# Mutating a nanobody against a HypC family chaperone

The starting design was a nanobody (VHH) modelled against a HypC/HybG/HupF family hydrogenase formation chaperone from Thermoprotei, with its framework resting on a target helix and its long CDR3 reaching toward the target's N-terminus.

Target sequence: MCLGVIGKVVEIDEETKLAKVDVGGAIIQADSSFEDVSVGDYVVVHAGVIISKSTEEDYRLREEIFKAIGY

Starting nanobody: QVQLVETGGGLVQAGGSLRLSCAASGRDVSSYHMAWFRQAPGTEREFVALIDNDGEDNYADSVKGRFVISRDNDKNMAYLQMNSLKSEDTAIYYCGAIRVAKDGYDGVLELDLYWGQGTQVTVSS

This is the structural model for those sequences.
Amino acid sequence: MCLGVIGKVVEIDEETKLAKVDVGGAIIQADSSFEDVSVGDYVVVHAGVIISKSTEEDYRLREEIFKAIGY
Amino acid sequence: QVQLVETGGGLVQAGGSLRLSCAASGRDVSSYHMAWFRQAPGTEREFVALIDNDGEDNYADSVKGRFVISRDNDKNMAYLQMNSLKSEDTAIYYCGAIRVAKDGYDGVLELDLYWGQGTQVTVSS
């Protein structure tokens, strides 16, 4: 079960722990303080917070599902 | 929680037909999109077909014209009719129940997704 958004970390501000996360053509900001993440990691974001790590395969699956449902 | 159980897989000769069933339990799935994905050894799970909560269907190009997805919300079921089967259709077929919600915090679309354990389809030449 996936709750939230899967994205790829493209930038982390080391002082603020805010990450920029690519979620399929959009960049969102998320607090990285609760997970040990690096640039290039795939993550689950919920309510502005990285809540867990994910995988590239799950990211691509999410994109395929959105394409299938017309988003 | 939604639990999904696929049935109807098996061994079939090329050119033959199979009908897969997906029984949902734990929650009414009438508000969910229902989908079939498949995975052959050494590949990623790939989209096969989707029927939305309004009954509109969509297919991968590789199965279009051969496969038909349907649903019966009264029975909490989804189905995949597979016709004119080819050896490249050999895979484990997974039923999925999909709900999309907009996150109130940043408006980004969240995906709520349940999978079945899969049913094997093997197409012999």

Numbering is sequential along each chain and follows no antibody scheme. Binder F37, F47 and W115, together with H33 in CDR1 and L50 in CDR2, covered the helical face formed by target L61, I65, A68 and I69. CDR3 met the same helix, as well as target M1, G4, V5 and the loop at A47 and G48.

None of these nanobodies was made or assayed, so all structures and binding effects here are predictions. Each step mutated the best nanobody so far, called the parent.

1. I98->K, D103->E, L113->Y and Y114->W were all in CDR3. I98 and L113 had rested on target I65, Y114 on target M1, and D103 had hydrogen-bonded to the backbone of target A47. The set was predicted to be strongly deleterious and was dropped. No reliable complex emerged, so the cause was uncertain, though a charged lysine against the nonpolar helix was a plausible problem.

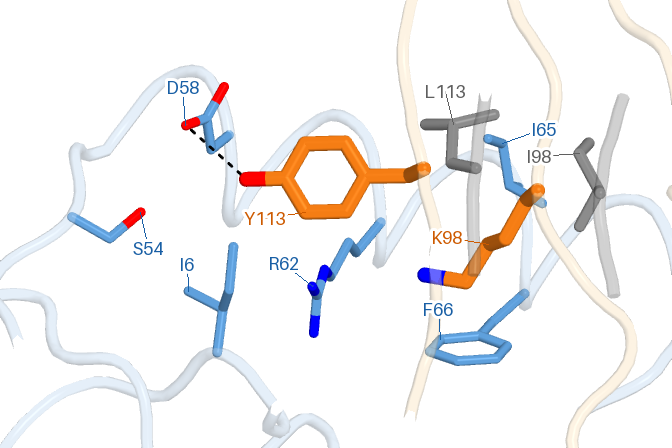
Binder L113->Y and I98->K near target R62, I65 and F66, with old side chains in gray, new ones in orange and target residues in blue. In every panel, a dashed line is a polar contact in that particular model; the discussion ignores those that don't recur across predictions.

2. D106->Y and E110->K replaced two CDR3 acids. D106 had only grazed target I28, while E110 had lain against target G4 and hydrogen-bonded to target H46. Predicted affinity increased, and this became the parent. Y106 covered target I28, Q29, V45 and G48 and hydrogen-bonded to the Q29 backbone, while K110 bonded to the backbone of target L3. Filling that largely nonpolar patch may have helped offset the backbone hydrogen bonds lost at binder F47 and L111.

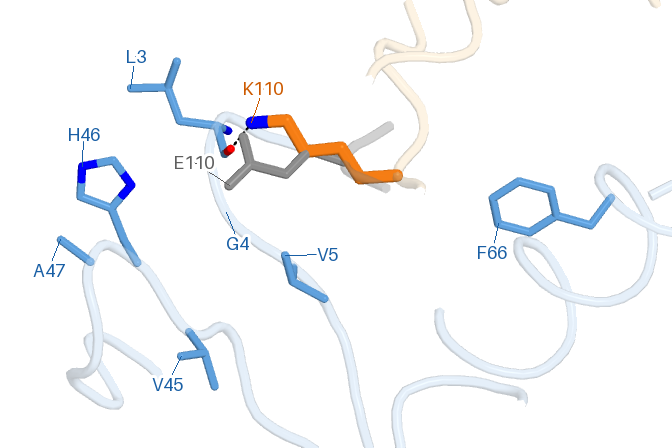
Binder E110->K with target L3, G4, V5 and H46.

3. I98->V, L109->S and L113->I altered three aliphatic CDR3 residues. I98 had contacted target I65, L109 had sat on target F66 and Y71, and L113 had brushed target M1 and I65. The variant came out ahead in the prediction and was kept. V98 and S109 retained their partners, and I113 formed a backbone-to-backbone hydrogen bond with target M1. The loop may have settled more comfortably, though no single mutation could be credited.

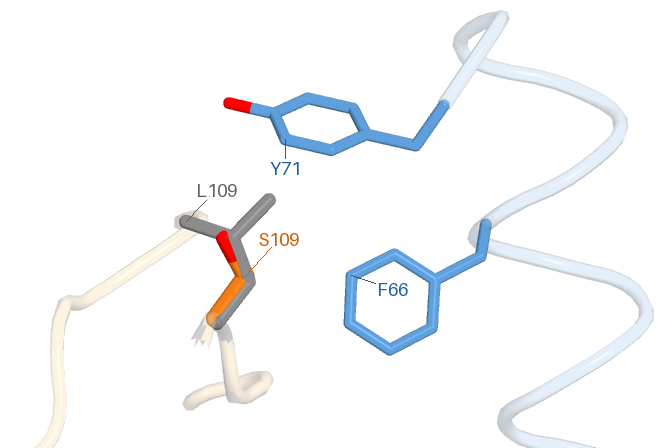
Binder L109->S beside target F66 and Y71.

4. E56->D in CDR2 came with A101->L and D112->Q in CDR3. Only D112 had reached the target, lightly, at C2. The step was predicted to be neutral, and the parent stayed. Q112 skimmed target M1 and L3, the other two remained out of steady contact, and binder S109 lost target Y71. These peripheral positions apparently tolerated the changes.

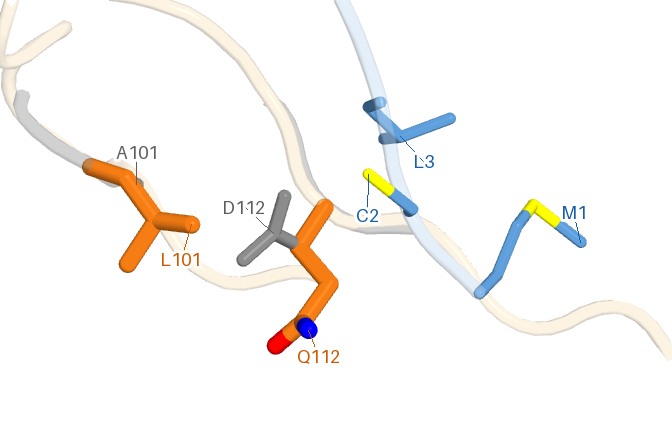
Binder D112->Q and A101->L with target M1, C2 and L3.

5. N53->I in CDR2 was paired with D112->Q. N53 had no lasting target contact, and D112 had grazed target C2. The modelled interaction got weaker, and the pair was discarded. Neither new residue gained a partner. Elsewhere, binder E44 lost its salt bridge to target R60, and binder N58 gained a hydrogen bond to target A68. Since D112->Q had been tolerated in step 4, an indirect effect of I53 seemed possible.

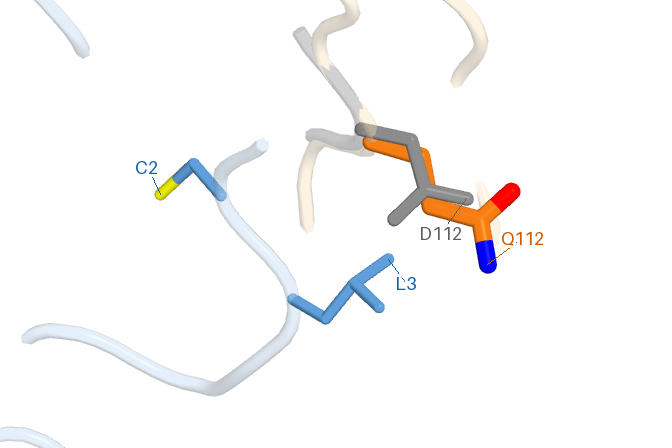
Binder D112->Q near target C2 and L3.

6. Y105->Q, Y106->S, D112->F and I113->M were made together. Y105 had lain on target A47 and G48, and Y106 on the patch around target I28. D112 had brushed target C2, and I113 had bonded to the target M1 backbone. Predicted affinity decreased sharply, so the parent stood. The variant could not be placed with confidence, perhaps because two neighbouring aromatic anchors had gone at once.

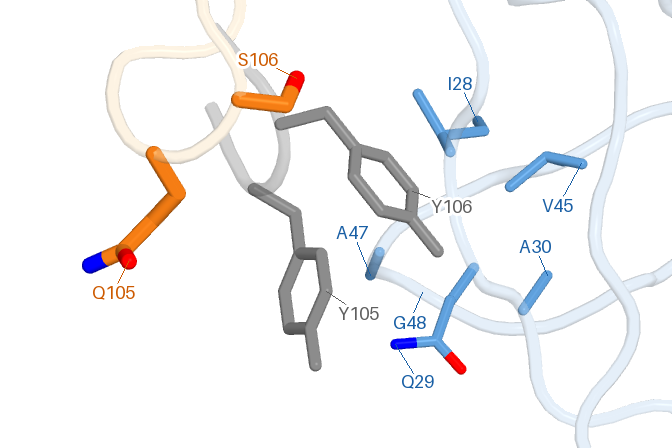
Binder Y106->S and Y105->Q with target I28, Q29, V45, A47 and G48.

7. D57->P in CDR2 and A101->L in CDR3 changed residues with no steady hold on the target. The pair was predicted to be beneficial and was carried forward. Neither new side chain engaged the target, although binder V108 regained a contact with target V23 that had lapsed in step 3. The contacts explained little here, and an effect on loop shape was only a guess.

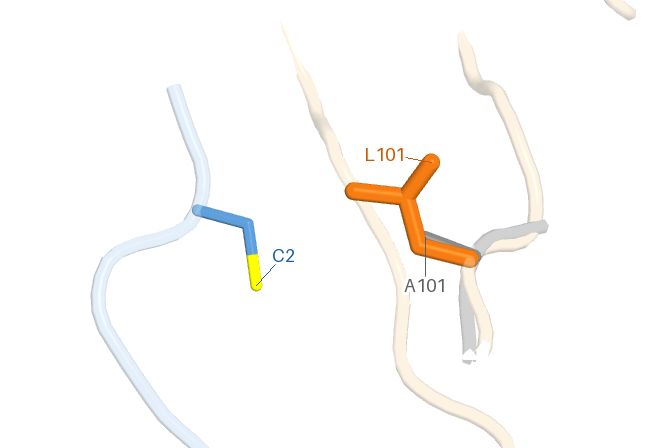
Binder A101->L with target C2.

8. This step combined E56->K, V98->I, Y106->S and D112->P. E56 had been free of the target, V98 had touched target I65, and D112 target M1. Y106 had covered target I28, V45 and G48 and bonded to the Q29 backbone. The variant came out far behind in the prediction and was dropped. It had no dependable binding geometry. Losing the tyrosine, as in step 6, was one suspect, and a backbone constrained by proline was another.

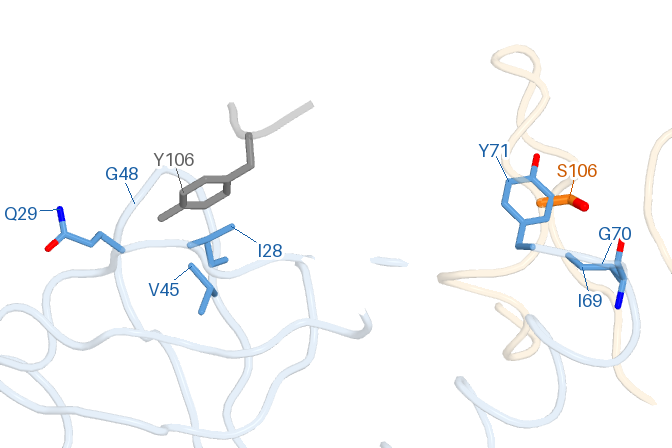
Binder Y106->S near target I28, Q29, V45 and G48, with the variant laid onto the earlier design's pose.

9. E56->D, G104->P, D112->Q and Y114->D came next. E56 and G104 had made no steady contact, while D112 and Y114 had both leaned on target M1. The modelled interaction got stronger, giving a new parent. D56, P104 and D114 had no stable partners and Q112 only grazed target M1, but binder I113 now rested on target I65. Close packing on target M1 therefore looked dispensable, and proline may have steadied the loop just before the two tyrosines.

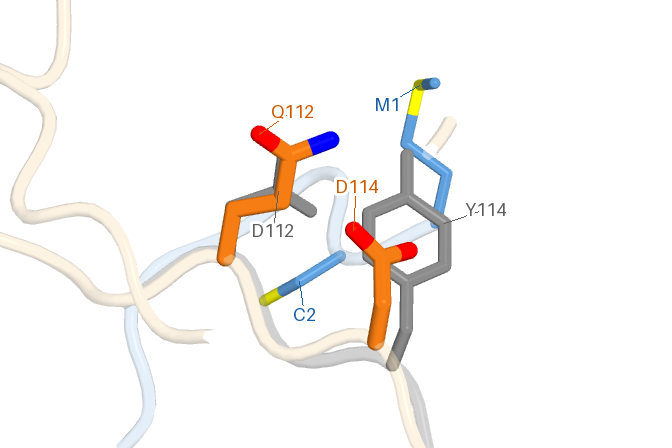
Binder D112->Q and Y114->D with target M1 and C2.

10. V98->I, Y105->T and L111->M changed three contacting CDR3 residues. V98 had met target I65, Y105 target A47 and G48, and L111 target R62, I65 and F66. The set was predicted to be harmful and was not kept. I98 and M111 held the same partners, with M111 adding a backbone hydrogen bond to target R62, but T105 reached only target A47. Reduced coverage of that target loop may have outweighed the gains.

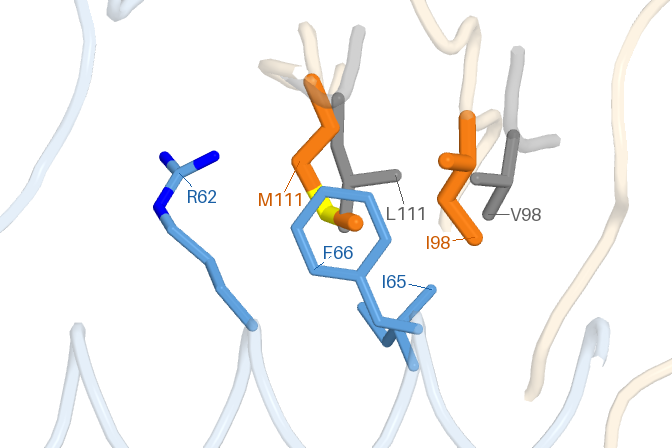
Binder L111->M and V98->I against target R62, I65 and F66.

11. N58->W in CDR2 accompanied Y106->L. N58 had touched target A68, and Y106 had spanned target I28, Q29, V45 and G48. Predicted affinity decreased greatly, and the parent remained. W58 added target K67, but L106 reached only target V5 and I28, with no hydrogen bond. Binder F47, V98 and I113 also lost helix contacts, so the bulky tryptophan may have compounded the loss of the tyrosine.

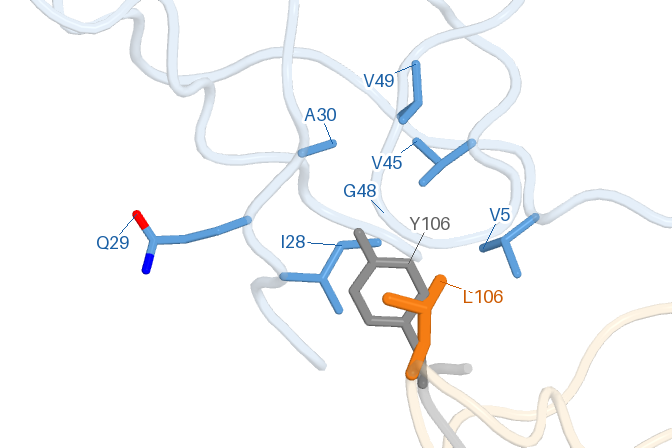
Binder Y106->L among target V5, I28, Q29, V45 and G48.

12. Y106->F removed the hydroxyl from a residue that had bonded to the target Q29 backbone, and V108->I enlarged one that had sat on target V5 and V23. The variant came out behind in the prediction and was set aside. I108 kept its partners, and F106 still covered target I28, V45 and G48 but lost Q29 altogether. This suggested that the hydroxyl contributed something beyond the ring, although a cost from I108 could not be excluded.

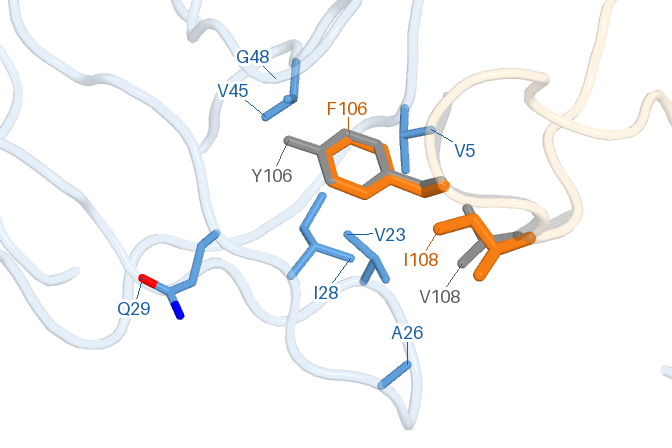
Binder Y106->F and V108->I with target V5, V23, I28, Q29 and V45.

13. Y106->S and I113->V shortened side chains that had rested on the target's I28 patch and on its I65, respectively. The pair was predicted to be strongly deleterious and was rejected. S106 retained only target I28, V113 merely brushed target M1 and I65, and binder W115 lost target L61. Both smaller residues probably left nonpolar surface uncovered.

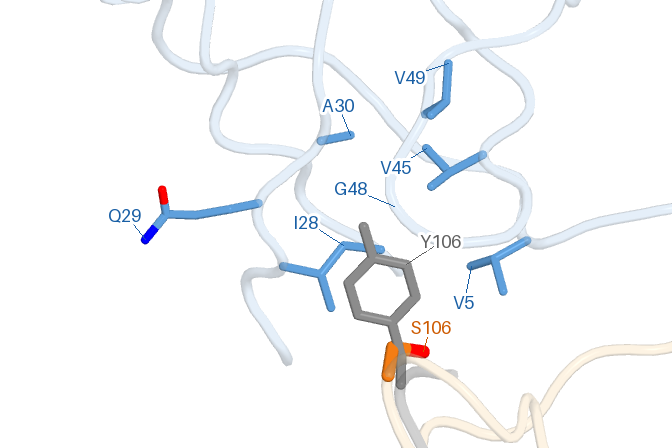
Binder Y106->S with target I28, Q29, V45 and G48.

14. Y105->W changed the ring lying on target A47 and G48, and I113->L changed the branching of a residue touching target I65. The modelled interaction got weaker, so the parent was retained. W105 found no additional partners, while L113 made only glancing contact with target M1 and I65, much as it had before step 3. Isoleucine's shape seemed to suit the helix better, though tryptophan may have shared the blame.

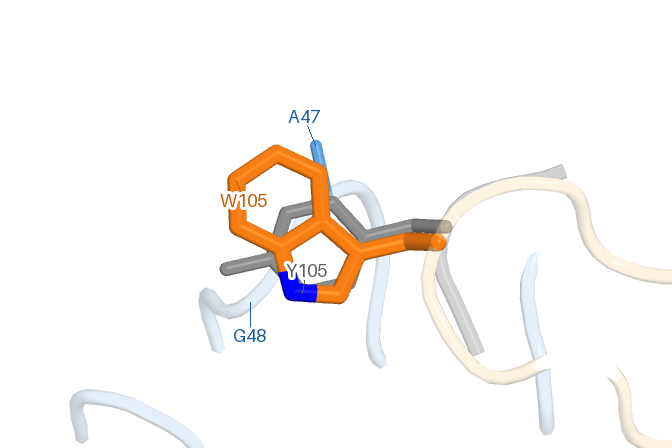
Binder Y105->W beside target A47 and G48.

15. Y106->I and V108->E altered the residues covering the target's I28 patch and its neighbouring V5 and V23. The step was predicted to be very harmful and was dropped. I106 touched only target V5 and I28, and E108 kept target V23 but lost V5. The likely costs were the missing ring and hydrogen bond, plus a carboxylate on a surface offering it no charged partner.

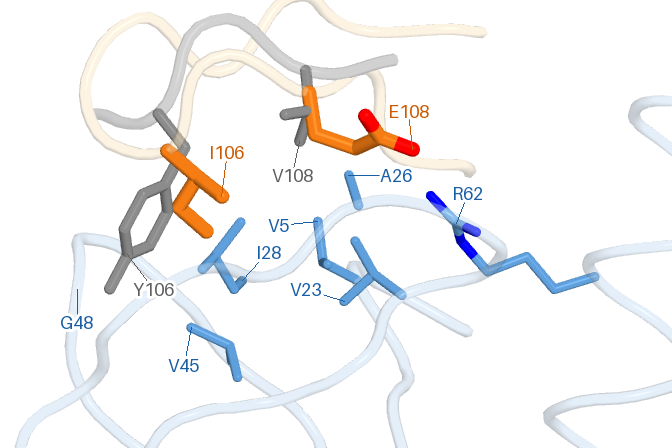
Binder Y106->I and V108->E with target V5, V23, I28 and V45.

16. V100->I was combined with Y106->N. V100 had contacted target Y71, and Y106 had occupied its usual site at target I28, Q29, V45 and G48. Predicted affinity decreased steeply, leaving the parent in place. I100 added target F66 and I69, but N106 held only target I28, and binder Y105 lost target G48. Extra packing on the helix apparently could not replace what the tyrosine had supplied.

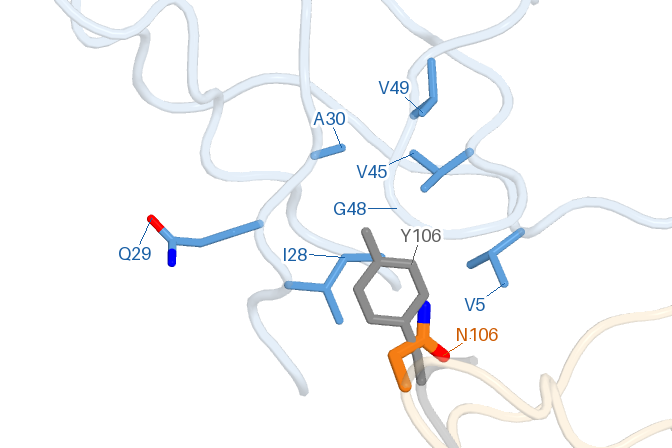
Binder Y106->N among target I28, Q29, V45 and G48.

17. S109->L restored the starting residue, alongside K110->M. S109 had sat on target F66 and Y71, while K110 had loosely skirted target C2 through V5 and F66. The pair was predicted to be deleterious and was not carried forward. L109 kept the same partners, and M110 settled on target L3 and G4. The contacts did not explain the decline, but added hydrophobicity brought no predicted benefit here.

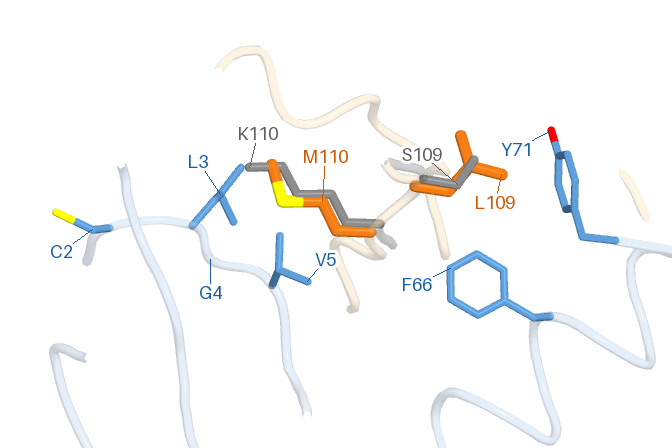
Binder K110->M and S109->L with target L3, G4, F66 and Y71.

18. R99->E, Y106->S, V108->P and I113->V all fell in CDR3. R99 had no steady partner, Y106 had covered the target's I28 patch, V108 target V5 and V23, and I113 target I65. The variant came out far behind in the prediction and was discarded. E99 stayed out of contact, S106 and V113 scarcely reached the target, and P108 lost target V5. Binder Y105 also lost target G48, suggesting that packing had loosened along much of the loop.

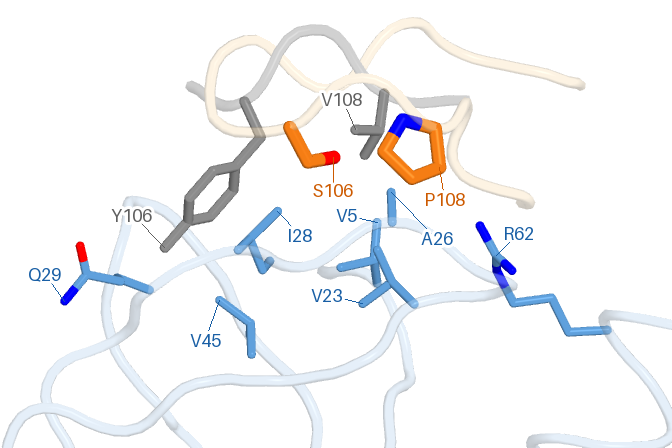
Binder Y106->S and V108->P with target V5, V23, I28 and Q29.

19. L50->P in CDR2 joined Y105->F, Y106->D and S109->D. L50 had rested on target A68 and I69, Y105 on target A47 and G48, Y106 on the target's I28 patch, and S109 on target F66 and Y71. The modelled interaction got much weaker, and the parent stood. No trustworthy arrangement of the complex was found. Acids facing nonpolar surfaces and a backbone distorted by proline were both plausible causes.

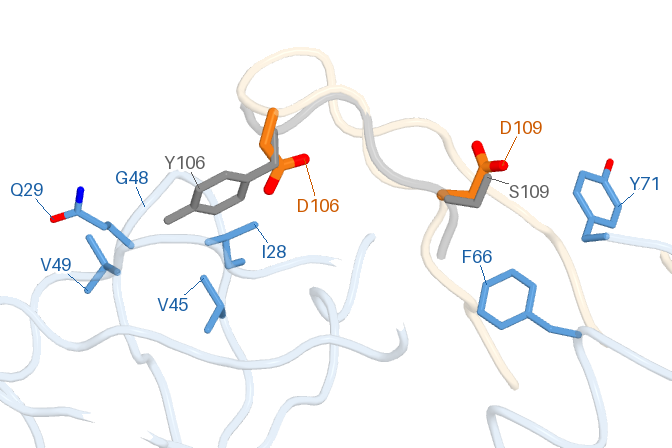
Binder Y106->D and S109->D with target I28, Q29, V45, F66 and Y71.

The best design was the one from step 9, which accumulated the mutations of steps 2, 3, 7 and 9. It came out far ahead of the start in the prediction, with a confidently modelled interface.

Final nanobody: QVQLVETGGGLVQAGGSLRLSCAASGRDVSSYHMAWFRQAPGTEREFVALIDNDGDPNYADSVKGRFVISRDNDKNMAYLQMNSLKSEDTAIYYCGAVRVLKDPYYGVSKLQIDWGQGTQVTVSS

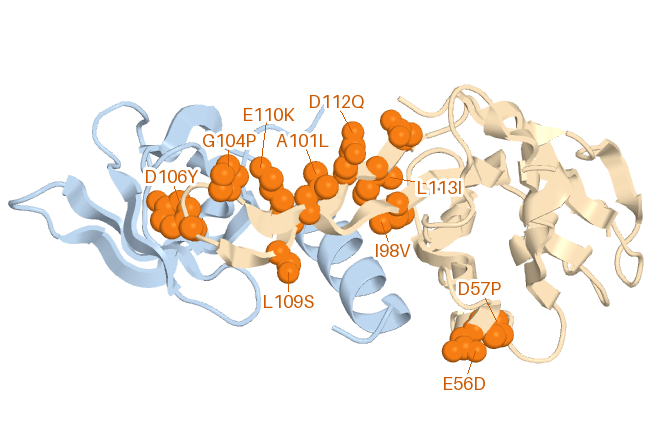
The whole final complex, with the target in pale blue, the binder in pale orange and side chains that differ from the start as orange spheres.

The predictions favored a binder that covered two largely nonpolar surfaces. On the first, around target I28 and V45, they favored tyrosine at binder position 106, with a ring to span the patch and a hydroxyl able to bond to the target Q29 backbone. That position was never mutated alone, but every variant that gave up the tyrosine fell behind, the one with phenylalanine least severely. Beside it, the preferred residues were Y105 over target A47 and G48, and a compact hydrophobic V108 on target V5 and V23.

The second surface, the target helix from L61 to I69, was held by binder H33, F37, F47, L50, V98, L111, I113 and W115. Here the predictions favored aromatic and aliphatic side chains of fitting shape, notably valine at 98 and isoleucine at 113. Nearby they preferred polar S109 and K110 to a more hydrophobic pair, and prolines at the noncontacting binder positions 57 and 104 accompanied gains. As far as combined mutations could show, the things to avoid were nonaromatic residues at 105 and 106, charges facing nonpolar surface at 98, 108 or 109, and extra bulk at one site paid for with established contacts at another.